Researcher: The target is a corrinoid adenosyltransferase from the Terrabacteria group: MPHYTRSGDDGSTTLWGGGRIPKDHPQPEAYGAIDEASAALGLGRALSTDPRTREIAIGIQRRLYLIMAELAVAPDKPVPDDFATSAEDVEELEAWASELESLAPPPQEFVLPGGSPGSAALDLARTTIRRAEREVVRLRGHGHPVNEETVRYLNRASSVLFDLARYEEQQAGVEAIRSRDSNPSSAARAAAQ

The starting design is a 63-residue minibinder: SVFDEVAAKHNLTESQKASVRDMFDLVLEKNGIDEDDPANDDRQRTILEFIVAFQALMFGWPQ

The two are predicted to dock like this:
Amino acid sequence: MPHYTRSGDDGSTTLWGGGRIPKDHPQPEAYGAIDEASAALGLGRALSTDPRTREIAIGIQRRLYLIMAELAVAPDKPVPDDFATSAEDVEELEAWASELESLAPPPQEFVLPGGSPGSAALDLARTTIRRAEREVVRLRGHGHPVNEETVRYLNRASSVLFDLARYEEQQAGVEAIRSRDSNPSSAARAAAQ
Amino acid sequence: SVFDEVAAKHNLTESQKASVRDMFDLVLEKNGIDEDDPANDDRQRTILEFIVAFQALMFGWPQ
Repeated sequence: MPHYTRSGDDGSTTLWGGGRIPKDHPQPEAYGAIDEASAALGLGRALSTDPRTREIAIGIQRRLYLIMAELAVAPDKPVPDDFATSAEDVEELEAWASELESLAPPPQEFVLPGGSPGSAALDLARTTIRRAEREVVRLRGHGHPVNEETVRYLNRASSVLFDLARYEEQQAGVEAIRSRDSNPSSAARAAAQ
Repeated sequence: SVFDEVAAKHNLTESQKASVRDMFDLVLEKNGIDEDDPANDDRQRTILEFIVAFQALMFGWPQ
């Protein structure tokens, strides 16, 4: 027997609970974007130089995995409570942001990604989570029930990942690359703004 | 165990069992569910059936 199935070769996929939809439907787009964000975050975790970076990254990845399952449910099927994103999950992100900002206060200027390999991947994860949030909001706009705590979680996670990337750069012994500080005249213009 | 029952019901391979076990442990840990407490058997079954359905969808498993 082939060790793969041909299910899905026709550009469609099955939702949990039944029914077939196009793979470009808002639902698979949303959990696919979460999957991509987790992969980027995993790369940042693998490249990180600091145990705290790894701990926070894996905590977010674990919730993202449960969010993928939550989003894969057909619209009329309840998500089991044990998978649901909660207010406490969002509060955990807020606590992590406060901790990271205390340890590595964010710069005033806009930061260019790429200070270290780990921080580069964390900034990629940040932007991918922002895109995943837009896909989840789009899914809600198509009439699919979406847990509002999930939307809040994704929004806060992108903020945490900005802080985490700066923290990782600090722990790797590098400075964040500022968008305006490539020479003294650029620095003078940045200070005027 | 409820895990063994569900794995047998769905005829999961060893690699599929490992994948399901990993997600199941995550859900148990996040919710403080004691796998060995019989009071949790129905709850475990619900969680495991959802995980199998989700992973079958994501990884293209035959059902």

How does it sit on the target?

Modeller: All structures and binding effects here are computed, not measured. The binder's second and third helices lie against a target helix carrying Tyr65, Leu66, Met68 and Ala69, and against nearby Asp82 and Phe83. The interface is largely hydrophobic, with a few polar links. Each round mutates the baseline, the best design so far.

Researcher: What does Val27Lys do?

Modeller: Binder Val27, in the second helix, rests on target Asp82 and Phe83. The variant ranks worse. Lysine keeps those neighbours and hydrogen-bonds to the Asp82 backbone, but binder Phe54 loses target Tyr65. Placing a charge beside an aromatic ring may cost more than the new bond returns.

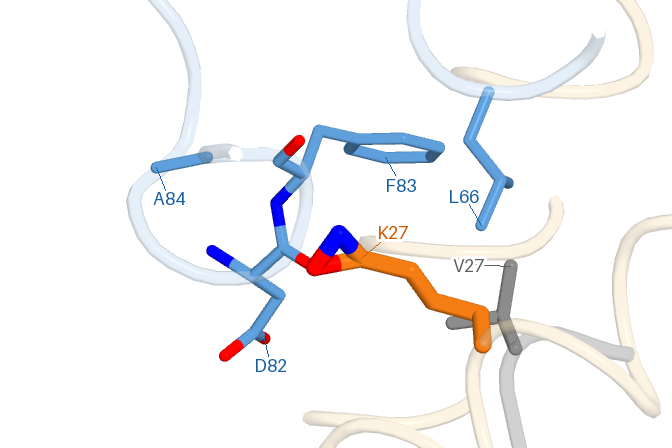
Val27Lys near target Asp82 and Phe83, with the old side chain gray, the new one orange and target residues blue. Each close-up shows one of several predicted models, with close polar atoms joined by dashes; the text counts only contacts that most of the models share.

Researcher: And Ile51Phe with Ala53Ile?

Modeller: In the binder's third helix, Ile51 touches target Phe83 and Ala53 touches target Trp16. Predicted binding is weaker. The phenylalanine adds target Tyr65, while the isoleucine finds no lasting partner. Losing the Trp16 contact could matter, but either mutation may be responsible.

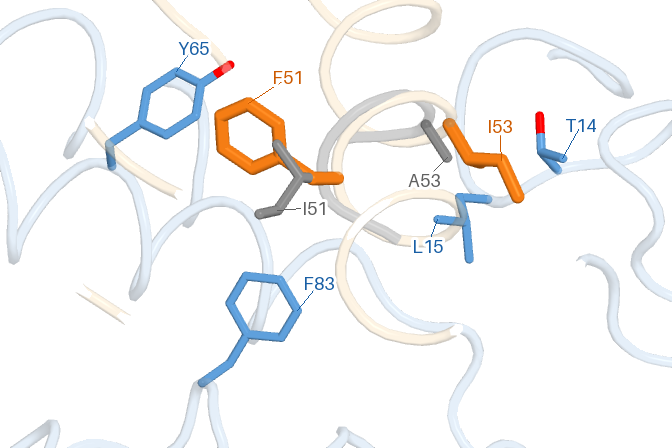
Ile51Phe and Ala53Ile near target Thr14, Leu15, Tyr65 and Phe83, with the old binder overlaid on the new pose.

Researcher: What about Thr46Glu?

Modeller: Binder Thr46, also in the third helix, has no stable contact with the target. The ranking is essentially unchanged. Glutamate makes none either, so its charge probably stays in solvent.

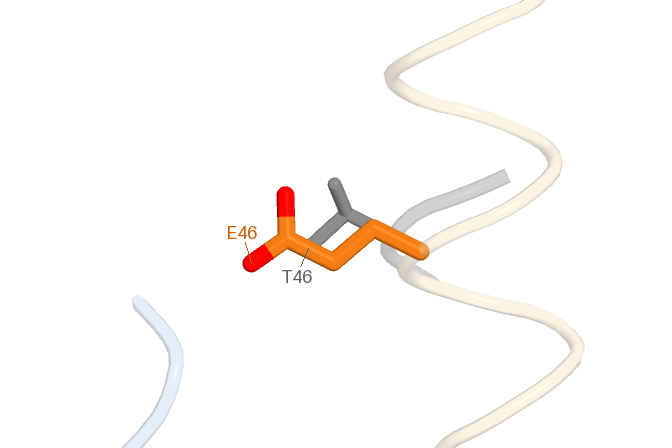
Thr46Glu, with no target residue close enough to draw.

Researcher: How do Asp42Glu and Phe59Leu fare together?

Modeller: Neither of these third-helix residues engages the target consistently. Predicted binding stays about the same. The replacements keep their acidic or hydrophobic character and remain unengaged, which likely explains it.

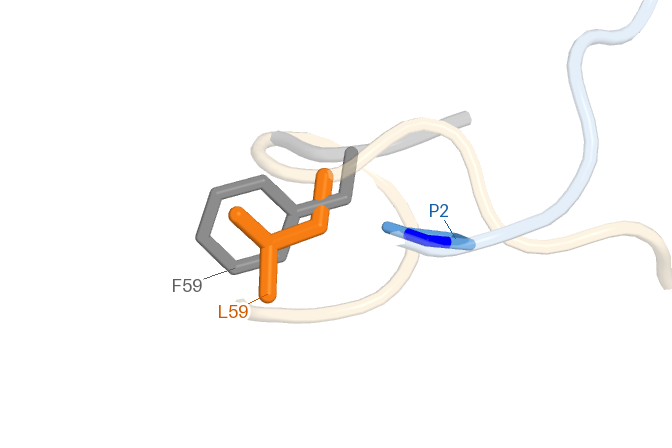
Phe59Leu near target Pro2.

Researcher: What happens with Val27Phe and Ile47Arg?

Modeller: Both original side chains lie against target Asp82 and Phe83. This pair is predicted to bind more weakly. Those contacts persist, and the arginine adds target Pro80 and a salt bridge to Asp82. Crowding or partial burial of charge might outweigh these gains, though the two mutations cannot be separated.

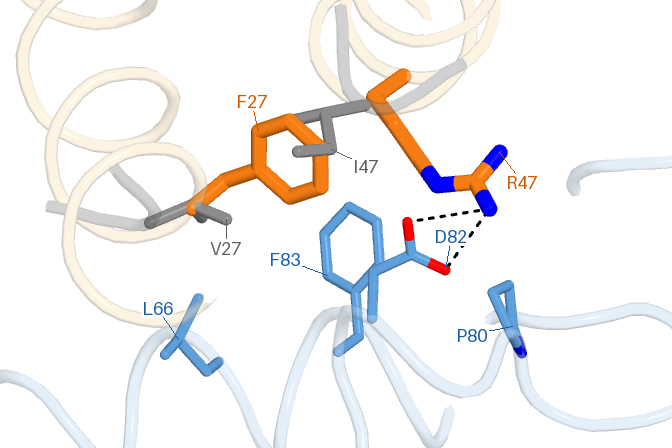
Ile47Arg and Val27Phe among target Leu66, Pro80, Asp82 and Phe83.

Researcher: And Arg43Asn?

Modeller: Arg43, in the binder's third helix, forms a salt bridge with target Asp82. The mutant ranks worse. Asparagine only grazes the aspartate, presumably lacking the length and charge to hold it.

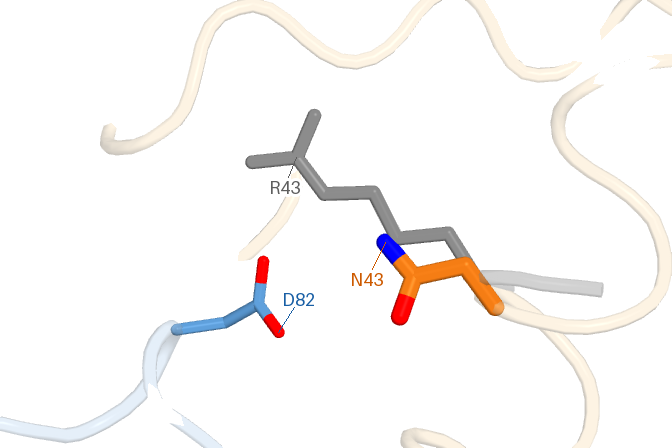
Arg43Asn beside target Asp82.

Researcher: What does Ala53Phe give?

Modeller: The alanine's methyl group meets target Trp16. The result ranks about level with the baseline. The ring spreads across target Thr14, Leu15 and Trp16, but neighbours trade partners: binder Leu57 swaps target Thr14 for Tyr31, and binder Met58 swaps target Met68 for Asp35. Gains and losses may cancel.

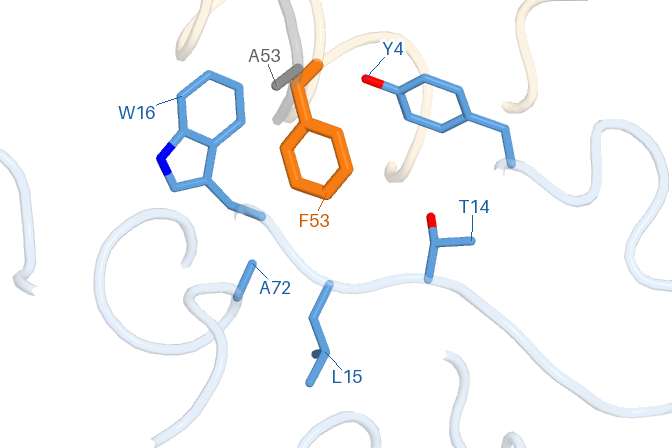
Ala53Phe near target Thr14, Leu15 and Trp16.

Researcher: How about Met23Tyr with Arg43Tyr?

Modeller: Met23, in the binder's second helix, leans on target Tyr65 and Phe83, while binder Arg43 pairs with target Asp82. Predicted binding is far weaker. The binder can no longer be placed reliably, so its new contacts are unknown. Tyrosine cannot supply arginine's positive charge, which may be part of the cause.

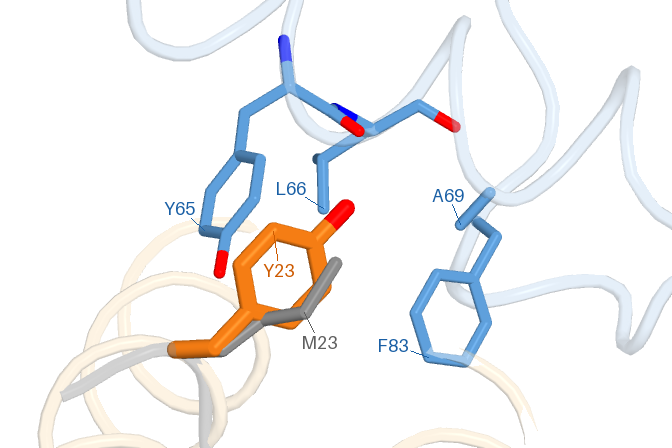
Met23Tyr near target Tyr65, Leu66 and Phe83, with the variant overlaid on the earlier design's pose.

Researcher: What of Arg43Thr?

Modeller: This again replaces the salt-bridge partner of target Asp82. The variant is predicted to bind more weakly. Threonine hardly reaches the aspartate. As with asparagine, a short neutral group seems a poor substitute for a long positive one.

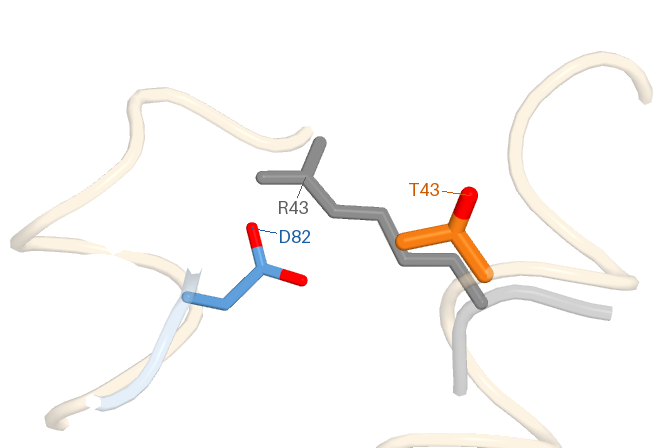
Arg43Thr beside target Asp82.

Researcher: And Val27Ala with Glu49Tyr?

Modeller: Binder Val27 contacts target Asp82 and Phe83, and Glu49, in the binder's third helix, just brushes target Trp16. The pair ranks far worse. No trustworthy bound arrangement emerges, so contacts cannot explain the drop. Alanine offers less hydrophobic surface, but the tyrosine could also be at fault.

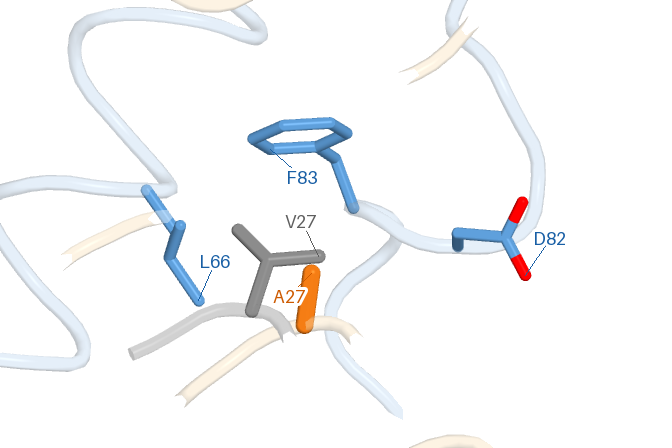
Val27Ala near target Leu66, Asp82 and Phe83.

Researcher: What does Phe50Ile change?

Modeller: From the middle of the third helix, binder Phe50 touches target Trp16, Ala69, Val73, Pro80 and Phe83. Predicted binding is much the same. Isoleucine gives up Ala69 and Val73, and other contacts shuffle, with binder Phe59 reaching target Tyr65. The remaining hydrophobic contact apparently suffices.

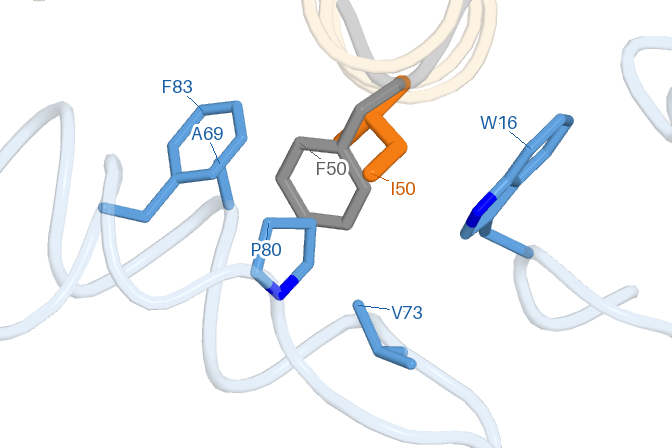
Phe50Ile among target Trp16, Ala69, Val73, Pro80 and Phe83.

Researcher: And Met23Tyr alone?

Modeller: The methionine sits against target Tyr65 and Phe83. This ranks worse. The new tyrosine touches target Tyr65 and Leu66 and hydrogen-bonds to the Tyr65 backbone, but leaves Phe83. A flexible chain may fit this space better than a rigid ring.

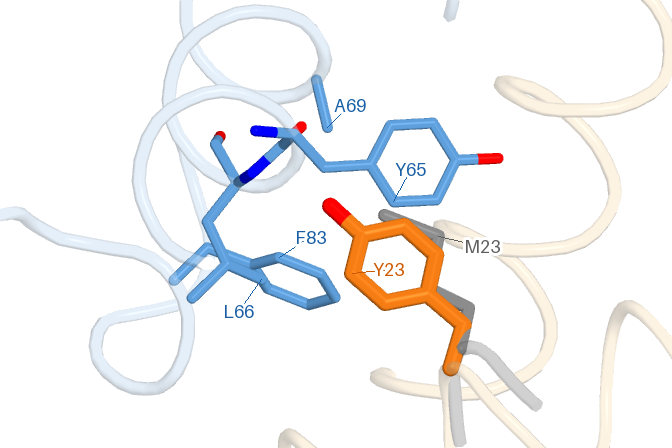
Met23Tyr near target Tyr65, Leu66, Ala69 and Phe83.

Researcher: How does Phe50Met compare with the baseline?

Modeller: The original ring spans target Trp16, Ala69, Val73, Pro80 and Phe83. The two designs rank about equally. Methionine retains all but Val73, again suggesting that this position need not be aromatic. The starting design is still the baseline.

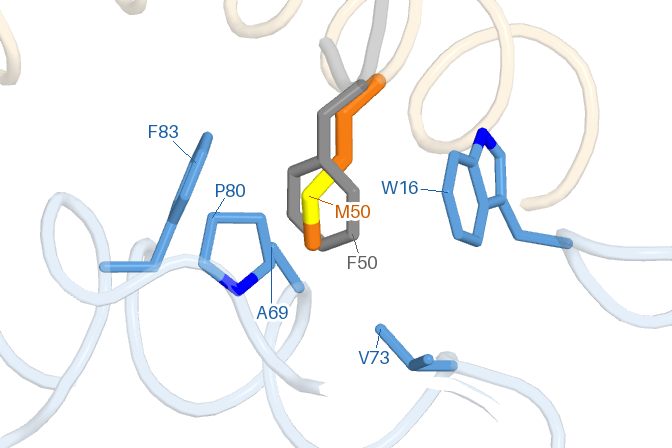
Phe50Met among target Trp16, Ala69, Val73, Pro80 and Phe83.

Researcher: What about Phe54Leu with Leu57Ile?

Modeller: Further along the binder's third helix, Phe54 covers target Tyr65, Met68, Ala69 and Ala72, and binder Leu57 meets target Thr14. Predicted binding weakens. The new Leu54 keeps only Ala69, while Ile57 adds target Trp16. Losing the ring's broad coverage is a plausible cause, although it is not isolated.

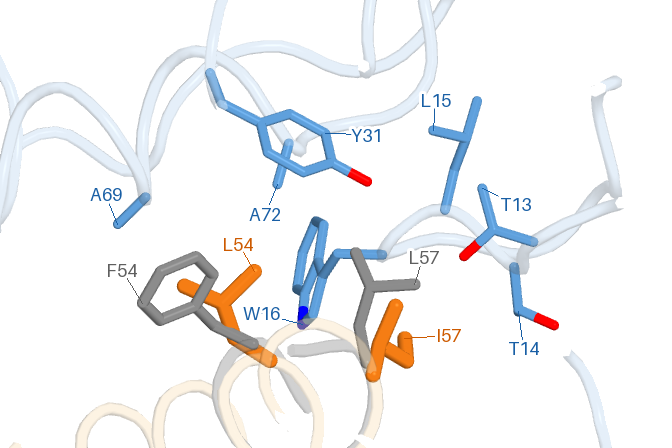
Phe54Leu and Leu57Ile near target Thr14, Trp16, Ala69 and Ala72.

Researcher: And His10Tyr with Leu57Lys?

Modeller: His10, in the binder's first helix, has no regular target partner, and binder Leu57 touches target Thr14. The variant is predicted to bind more tightly, and both mutations enter the baseline. The tyrosine stays unengaged, but the lysine lies along target Tyr31 and Ala72 and hydrogen-bonds to the Ala72 backbone. Binder Phe50 and Ala53 leave target Trp16 and meet target Lys77. Lysine's hydrocarbon stem and polar tip may suit the end of this target helix, though this round cannot assign credit.

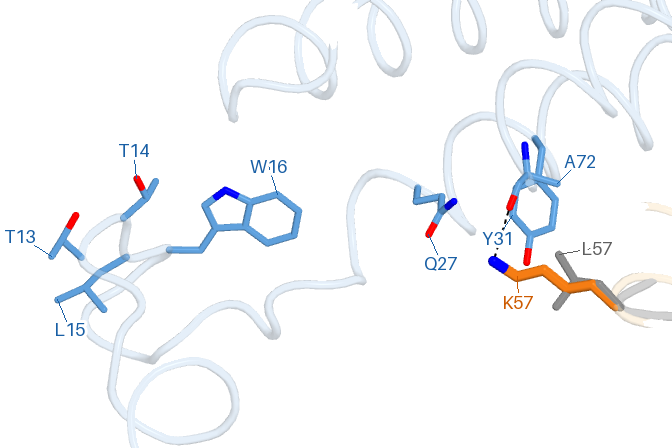
Leu57Lys near target Thr14, Gln27, Tyr31 and Ala72.

Researcher: What does Lys57Ala do to that baseline?

Modeller: Binder Lys57 contacts target Tyr31 and bonds to the backbone of target Ala72. The alanine version ranks worse. It merely skims target Thr13 and Thr14, and binder Phe50 and Ala53 lose target Lys77. Since binder Tyr10 is still present, this supports a contribution from the lysine itself, which stays.

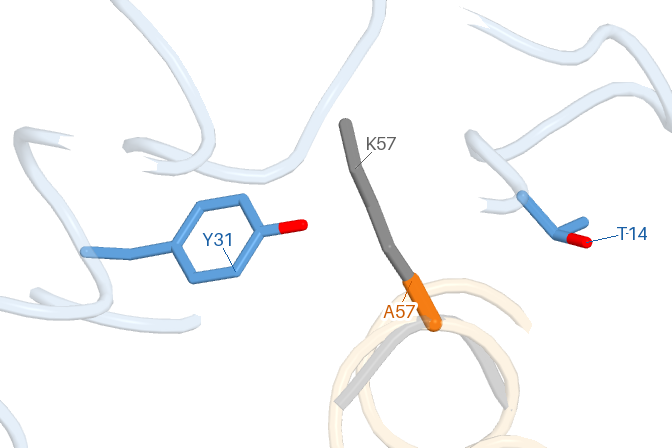
Lys57Ala near target Thr14 and Tyr31, with the old binder overlaid on the new pose.

Researcher: How about Lys30Met?

Modeller: Lys30, in the binder's second helix, touches target Leu66 and lies near target Arg63, which is also positive. Predicted binding is far stronger, and this becomes the baseline. Methionine nestles against target Arg62, Arg63 and Leu66, and binder Glu29 gains a salt bridge to Arg62. The likely benefit is removing repulsion while keeping a long chain that fits against the leucine and the arginine stems.

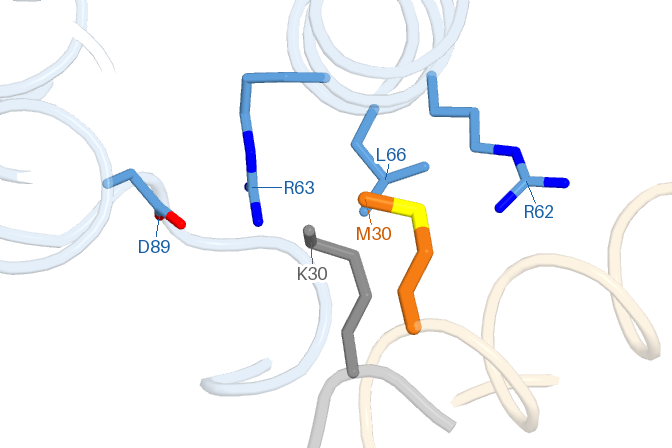
Lys30Met near target Arg62, Arg63 and Leu66.

Researcher: And Phe50Trp?

Modeller: Binder Phe50 now contacts target Ala69, Glu70, Val73, Lys77, Val79, Pro80 and Phe83. The mutation ranks worse and is not kept. Tryptophan adds target Ala74 and Pro78 and loses Glu70, while binder Lys57 gains a salt bridge to target Asp76. These contacts do not explain the decline. Since smaller side chains are tolerated in the starting design, the larger ring may strain the fit.

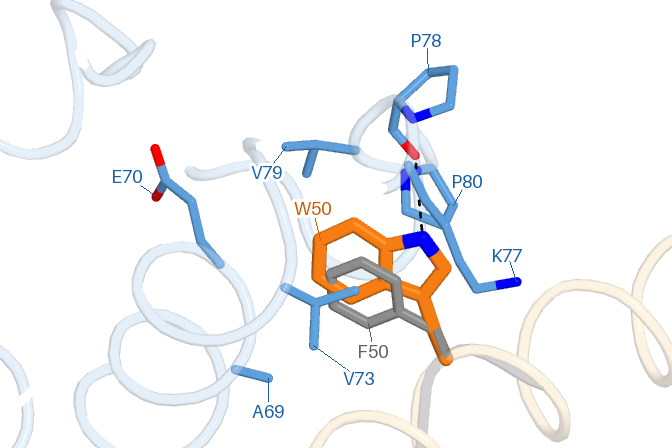
Phe50Trp near target Ala69, Val73, Lys77 and Pro80, with the old binder overlaid on the new pose.

Researcher: Which design is best overall?

Modeller: The one carrying His10Tyr, Lys30Met and Leu57Lys. It ranks far better than the start, and its interface is predicted with confidence. Its sequence is: SVFDEVAAKYNLTESQKASVRDMFDLVLEMNGIDEDDPANDDRQRTILEFIVAFQAKMFGWPQ

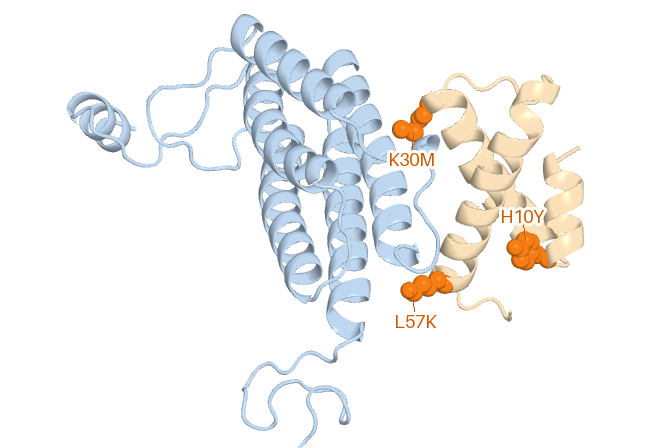
The final complex, with the target pale blue, the binder pale orange and the side chains changed by His10Tyr, Lys30Met and Leu57Lys as orange spheres.

Researcher: So what does this target want from a binder?

Modeller: The predictions favor a hydrophobic face over the target's Tyr65 to Val73 stretch and Phe83, supplied by binder Met23, Leu26, Val27, Ile47, Phe50, Ile51, Phe54 and Met58. On the binder, position 23 prefers methionine to tyrosine, and 27 prefers valine to lysine. Position 50 accepts isoleucine or methionine, at least in the starting design, while tryptophan ranks worse in the improved one. Keeping the ring at 54 and the isoleucines at 47 and 51 looks prudent, though that evidence comes from paired mutations.

Around that face, the predictions favor arginine at binder position 43 to pair with target Asp82, lysine at 57 to reach the backbone of target Ala72, and uncharged methionine at 30 beside target Arg62 and Arg63. They argue against a positive charge facing those arginines, and against short side chains at 43 or 57. Changes confined to positions off the interface make little difference, and extra contacts alone are a poor guide, since several variants gain a hydrogen bond or salt bridge and are still predicted to bind more weakly.